User: What is the target?

Expert: It is a protein from an Actinomycetes bacterium, annotated as containing a PII-uridylyltransferase/glutamine-synthetase adenylyltransferase domain. The sequence may be just one domain.

User: Here are the starting sequences, each numbered sequentially, without antibody numbering.

Target: MRERIERERVKPPEAAKFHFKLGIGSLADVQFAVELSLMRHGSARPEIRSRRTLEAIDRLAAAKLMTGSAARDLGEAFVFCTDVKNALEMDRRVHADAVPPAHDDQTALARRLGYEEYPRQSFIDDYLRVTRRARRAMERVFSEETAPA

Nanobody binder: QVQLQESGGGLVQPGGSLRLSCAASGFTIIINVMGWFRQAPGKEREFVAASRLSSGSTNYADSVKGRFTISTDNAKNTVYLQMNSLNSGDTAVYYCAAGRGRYYASPRQERYDYWGQGTQVTVSS

The two are predicted to dock like this:
């Protein structure tokens, strides 16, 4: 099961690093962790069910079916990646799934997201930290949900 | 949706110390930054300190650097302000603030979406 999931998430290196929909620690990782937990617990605990990802994370944490740290890391990645997506899609010429590679485009994106001092570097540092933490949280959720009871 | 509750204000002598606390409740998963602002009578609300919850990075107003320390307990969704070496210029109502915008511990109050009711700090000689 874990091997199948990892195969399904492999992408070209450039896209995988900064692909906020499908890359490491991206929206797909968050969605997977939440959907796995809802699948395992939703019948017995219907109060956790939600079609809204952040609401589901909040309910899973409140039910103690997800640790507070995992919920925060997954929630932060969801909000961060969604903010990046929305900032890029405010330019209606382009639907985007990844951070643009050019440094000037990254700087403009970072300023649009509210970064002020060292905007490009601050944004990239946050992107990498947020997505790494989310991948680790997803892997922990996967391990816990597949462990013997 | 998010409620902020300050505590720890009071009366203190010059040179003394106080510790303020602010607990967030409700839908707190969306909060990425928490901080403190203050307002003295007849003055505009001004920035004191803020911390990003995920990284722990901080920002301080120049007037409080070295005297005040912001810290967080993410398990309790709580931010603290340790205030040392207080002087009469620190007398104000202190407000806790929290925000979703999030990527810099911003000194700008418009970047904060949620506010507490305030707690009075009075430094009297």

Where is the site?

Expert: It is mostly helical, including target L54, I57, E76, F80, D83 and D126, with a loop carrying G114, Y115 and E116. All structures and effects of edits here are computed, not measured.

User: Would I29T+E110V strengthen the binder's grip?

Expert: No, the predicted grip weakens. Binder I29, in CDR1, packs against target I57 and A71, while binder E110, in CDR3, has no steady contact. The mutant cannot be placed reliably. Threonine may be too small and polar for that patch, but either edit could be responsible.

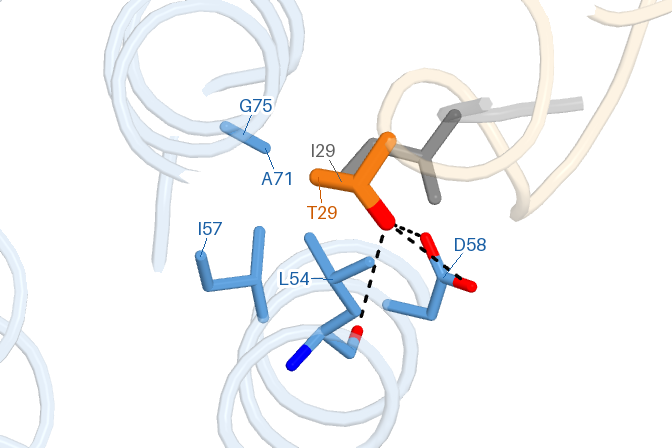
I29T near target L54, I57 and A71, with the old side chain gray, the new one orange and target residues blue. Dashes in these pictures mark polar contacts in a single prediction; the text counts only contacts that most of the models share.

User: Say whether Y104A+P107S raises binding.

Expert: It does in the prediction, making this the best design so far. In CDR3, Y104 rests on target E116, whereas alanine rests on target Y115. Serine adds a hydroxyl that proline lacks and hydrogen-bonds to E116, as binder N59 now does too. Binder I31 loses a backbone hydrogen bond to target R72. Removing the ring may open E116 to polar partners, though neither edit is tested alone.

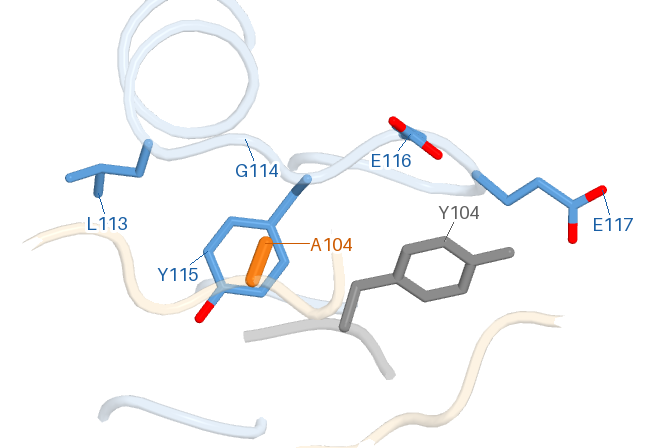
Y104A beside target G114, Y115 and E116.

User: If we make I29T+R108T, do we lose affinity?

Expert: Yes, predicted affinity falls sharply. Binder I29 now packs against target L54, I57 and G75, while R108, in CDR3, only grazes target E116. No dependable pose emerges. Both mutants with T29 lose ground, which casts suspicion on it without isolating it.

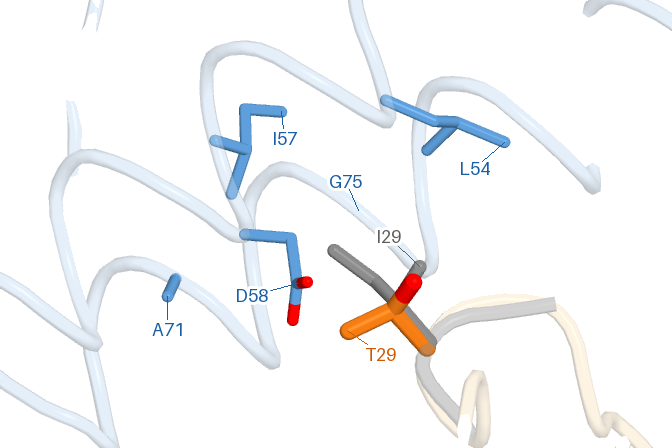
I29T, overlaid on the earlier pose, near target L54, I57 and G75.

User: What would you expect from Y103F+S107G?

Expert: Expect much weaker binding. Binder Y103, in CDR3, only brushes target L113 at this stage, while S107 hydrogen-bonds to target E116. Each edit removes a hydroxyl, and glycine may loosen the loop, but the mutant's placement is too uncertain to tell what matters.

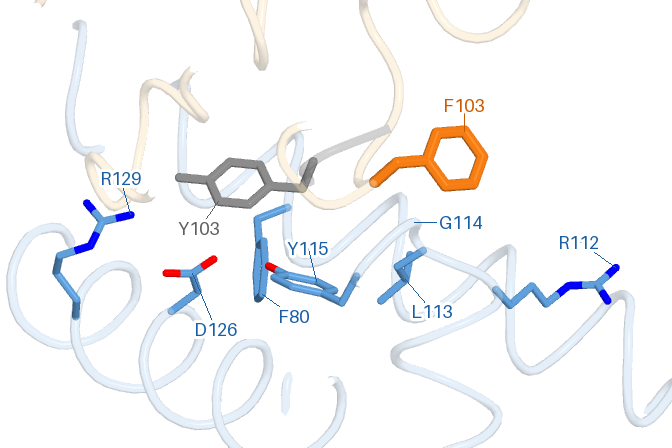
Y103F, overlaid on the earlier pose, near target F80, L113 and D126.

User: Would G101R+Y103N tighten the grip?

Expert: No, the modelled grip is far weaker, with no trustworthy pose. Binder G101 lightly touches target V79 and D83, and Y103 skims target L113. Arginine might crowd the CDR3 loop, or the aromatic ring might be missed; such faint contacts don't settle it.

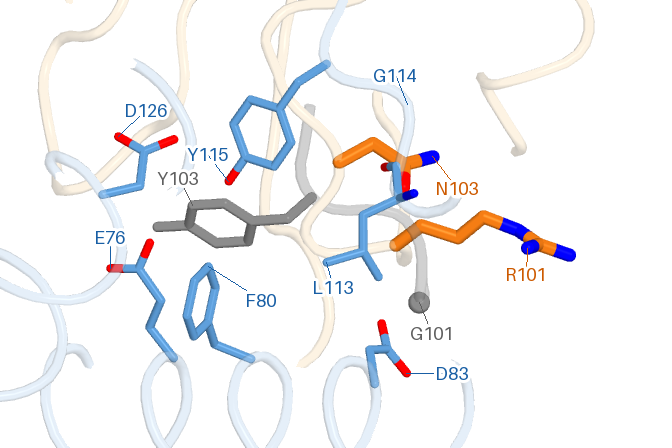
G101R+Y103N near target E76, F80, D83 and L113.

User: Say whether N59H+R111Q improves binding.

Expert: It doesn't; it lowers predicted binding. In CDR2, histidine only grazes target E116, where asparagine makes a hydrogen bond. In CDR3, glutamine loses binder R111's light contact with target residues 111 to 114. The pose shifts, and binder F27 and I29 both leave target L54, so the cost may extend beyond the edited positions.

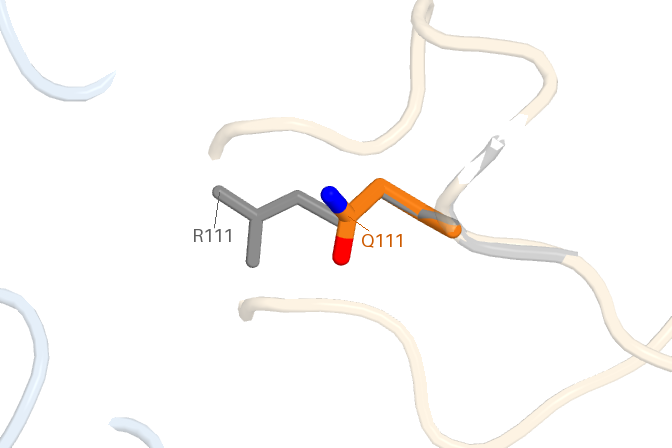
R111Q, with the old binder overlaid on the new pose and no target residue near enough to draw.

User: Does S55I+R108K cost us affinity?

Expert: No, we gain predicted affinity, and this becomes the best design so far. In CDR2, serine barely reaches target R133, but isoleucine packs against it, plausibly using arginine's hydrocarbon stem. K108, like the arginine it replaces, just brushes target E116. Binder S106 now rests on target G114, and binder R111 gains a salt bridge to target D83 and a hydrogen bond to the target's L113 backbone. The credit belongs to the pair.

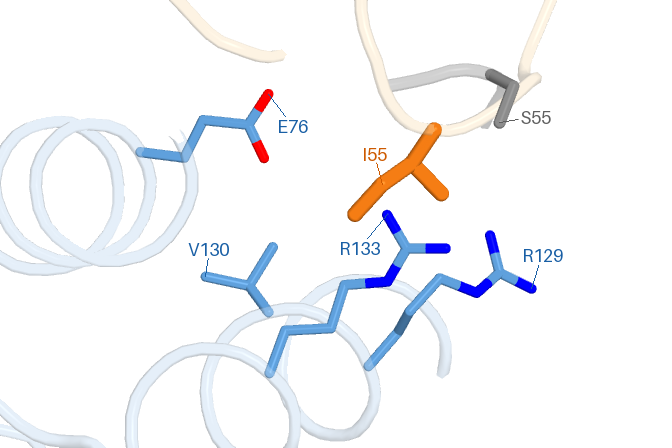
S55I near target R129, V130 and R133.

User: What should we expect from R102E+Y103W?

Expert: Expect a large drop in binding. Binder Y103 now nestles against target E76, F80, D126 and V130. Tryptophan keeps the first two but trades the others for target V79, L113, Y115 and a hydrogen bond to D83. Position 102 moves from grazing target V79 and D83 to grazing L113 and G114, and binder I55 leaves target R133. Acidic D83 may repel glutamate, or the larger ring may displace the loop.

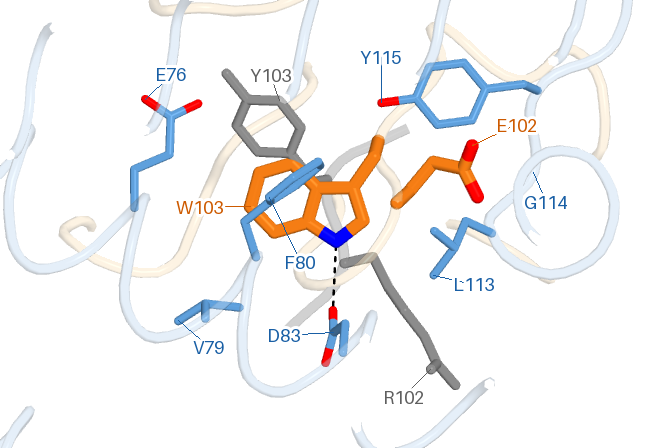
R102E+Y103W among target E76, F80, D83 and L113.

User: Would R52K strengthen the hold?

Expert: No, the computed hold weakens. Binder R52, in CDR2, forms a salt bridge with target D126, close to the like charge of target R129. Lysine keeps the bridge and avoids R129, yet binder Y103 loses target D126 and V130, and binder S106 loses target G114. Arginine's broad, flat tip may help position CDR3 in a way charge alone cannot.

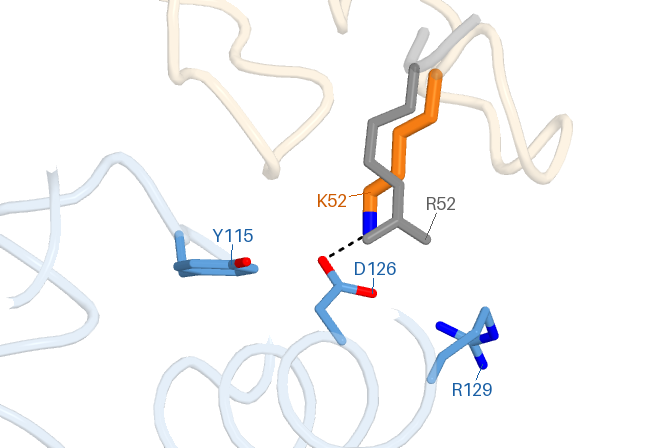
R52K beside target Y115, D126 and R129.

User: Say whether Y103D+A104G increases binding.

Expert: It doesn't; predicted binding plunges, leaving no reliable pose. The edits remove the binder's ring from target E76, F80, D126 and V130, and its methyl from target G114 and Y115. Aspartate is probably a poor fit among acidic and hydrophobic neighbours, and glycine may add unwanted flexibility.

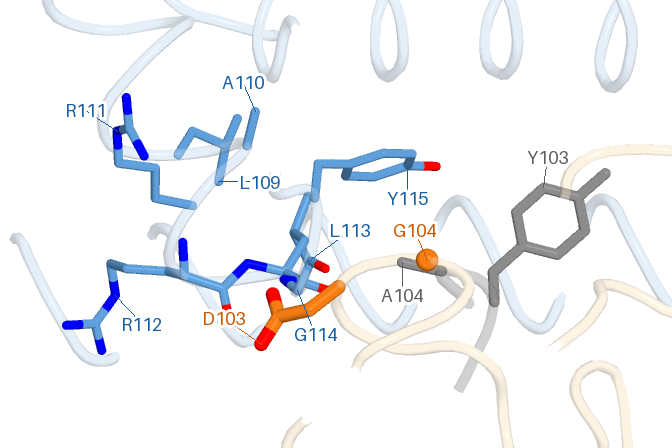
Y103D+A104G, overlaid on the earlier pose, near target L113, G114 and Y115.

User: If we make R52S+R102G, does affinity suffer?

Expert: Yes, modelled affinity falls steeply. Binder S52 has no steady contact, so the bridge to target D126 is gone. G102 still grazes target D83 but no longer V79. Despite new contacts elsewhere, binder S54 loses its hydrogen bond to target E76, and I55 leaves target R133. Removing two positive charges probably suits this acidic surface badly.

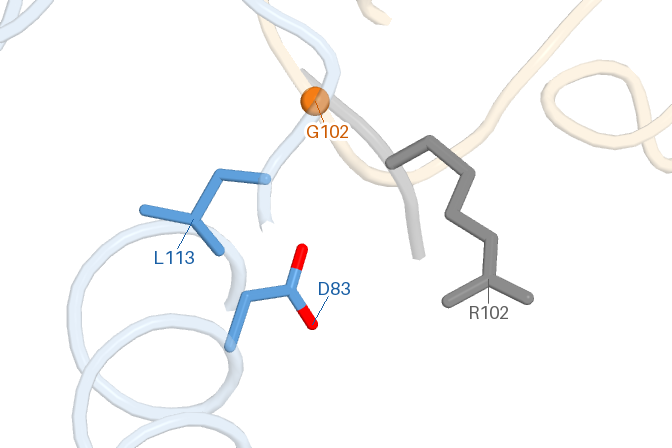
R102G near target D83 and L113.

User: What would you expect if I29S were applied?

Expert: Expect weaker binding. Isoleucine packs against target L54, I57 and D58, while serine merely brushes D58. Binder K108 gains a hydrogen bond to the target's R111 backbone, but binder S54 and I55 lose target E76 and R133. This lone edit suggests that hydrophobic bulk at 29 helps anchor the binder.

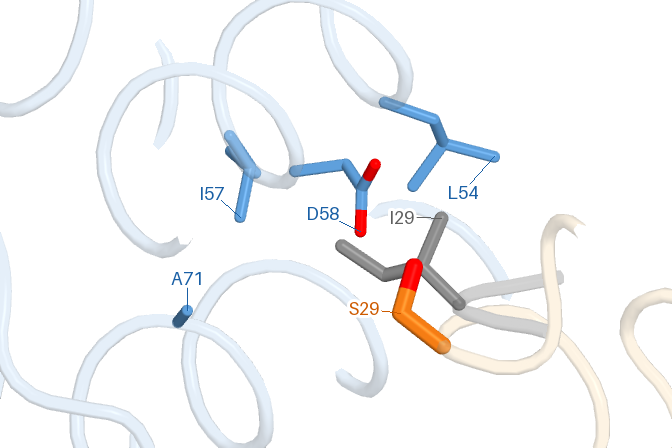
I29S beside target L54, I57 and D58.

User: Would N32Q+K108R give a firmer grip?

Expert: No, the predicted grip is much weaker. In CDR1, N32 lightly touches target E76 and V79, whereas glutamine packs against E76 alone. Position 108 grazes target E116 either way. Binder I55 loses target R133, and Y103 loses target D126 and V130. The local changes don't explain so large a drop.

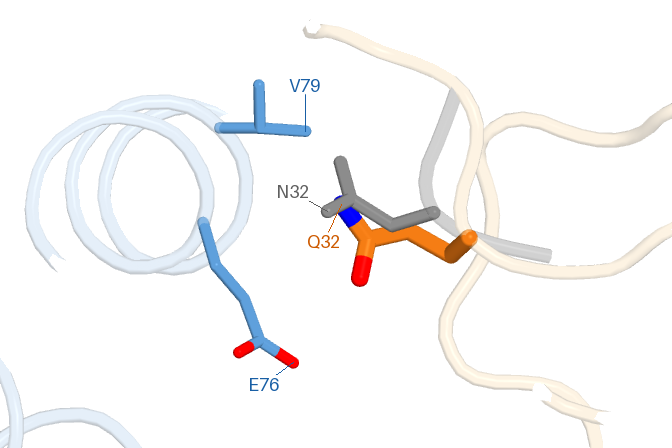
N32Q next to target E76 and V79.

User: Say whether R52P raises binding.

Expert: It doesn't; computed binding declines. Proline cannot bridge to target D126 and makes no steady contact. Binder S54 loses target E76 and, as with lysine, binder Y103 and S106 lose target D126 and G114. Arginine again appears to support neighbouring contacts.

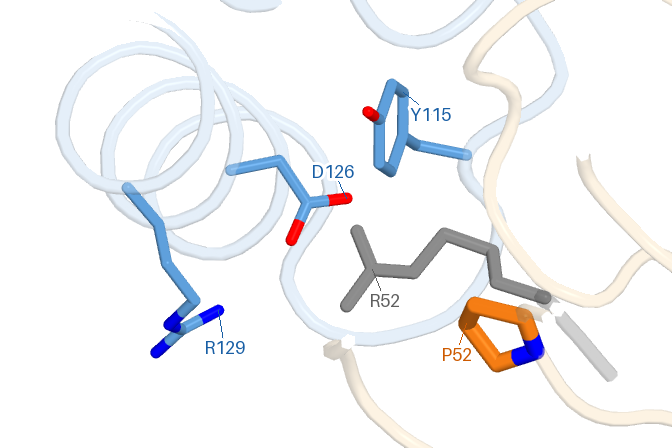
R52P near target Y115, D126 and R129.

User: Do we lose affinity with N32L?

Expert: No, predicted affinity rises, giving a new best design so far. Leucine turns asparagine's glancing contacts with target E76 and V79 into real packing. Similar in size but nonpolar, it probably suits the valine and the glutamate's hydrocarbon stem.

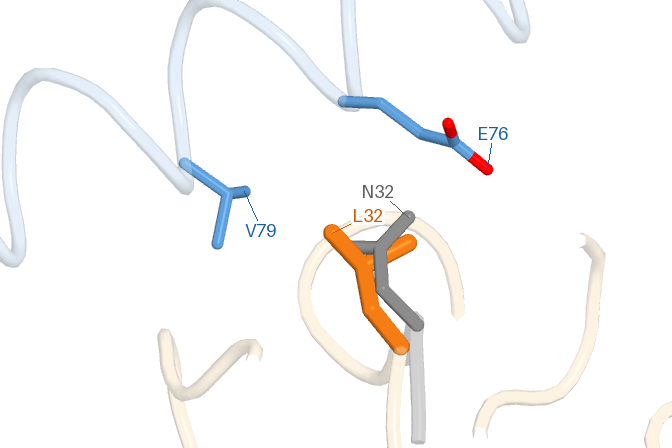
N32L against target E76 and V79.

User: What would you expect from I29S+N59V?

Expert: Expect far weaker binding, with no convincing pose. Serine removes the bulk that meets target L54, I57 and D58, and valine's side chain cannot replace binder N59's hydrogen bond to target E116. I29S alone costs less on the preceding design, so N59V may add to the damage.

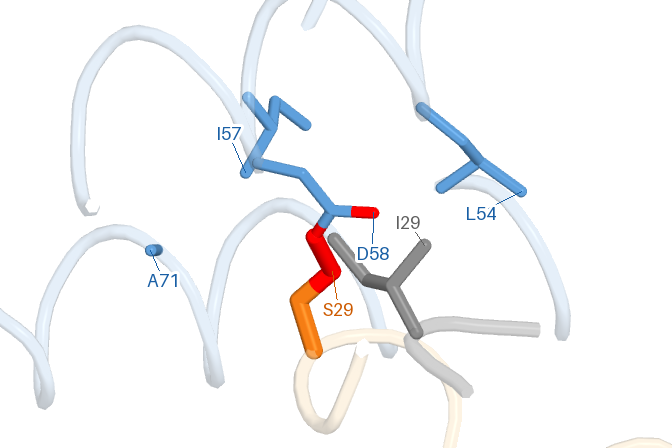
I29S near target L54, I57, D58 and A71.

User: Which design is best overall?

Expert: The one carrying N32L+S55I+Y104A+P107S+R108K. It is predicted to bind far better than the start, with a confidently modelled interface.

Its sequence: QVQLQESGGGLVQPGGSLRLSCAASGFTIIILVMGWFRQAPGKEREFVAASRLSIGSTNYADSVKGRFTISTDNAKNTVYLQMNSLNSGDTAVYYCAAGRGRYAASSKQERYDYWGQGTQVTVSS

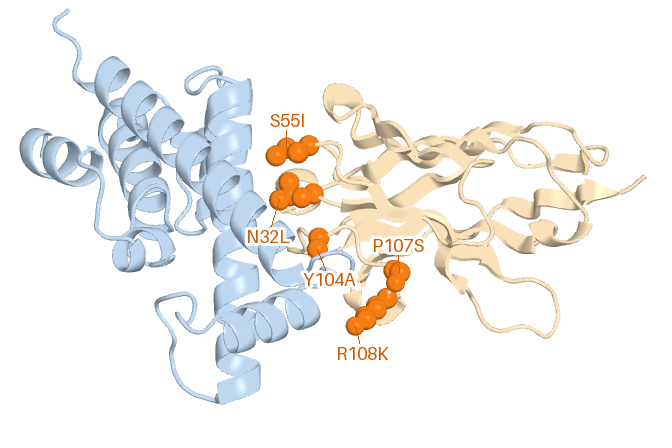
The final complex, with the target pale blue, the binder pale orange and side chains changed from the start as orange spheres.

User: What does this target want from a binder?

Expert: The predictions favor hydrophobic CDR1 side chains: F27, I29 and I30 around target L54, and L32 on target E76 and V79. They favor arginines facing acids, with binder R52 at target D126, and binder R102 and R111 at target D83.

Binder Y103 sits against target E76, F80, D126 and V130, while I55 ends up on target R129. Small binder A104 fits against target G114 and Y115. Polar side chains supply hydrogen bonds, from binder S54 to target E76 and from binder N59, S106 and S107 to target E116.

Single edits argue against a small polar residue at binder position 29 and against replacing binder R52, even with lysine. Be wary of replacing Y103 or N59 too, although that evidence comes only from paired edits.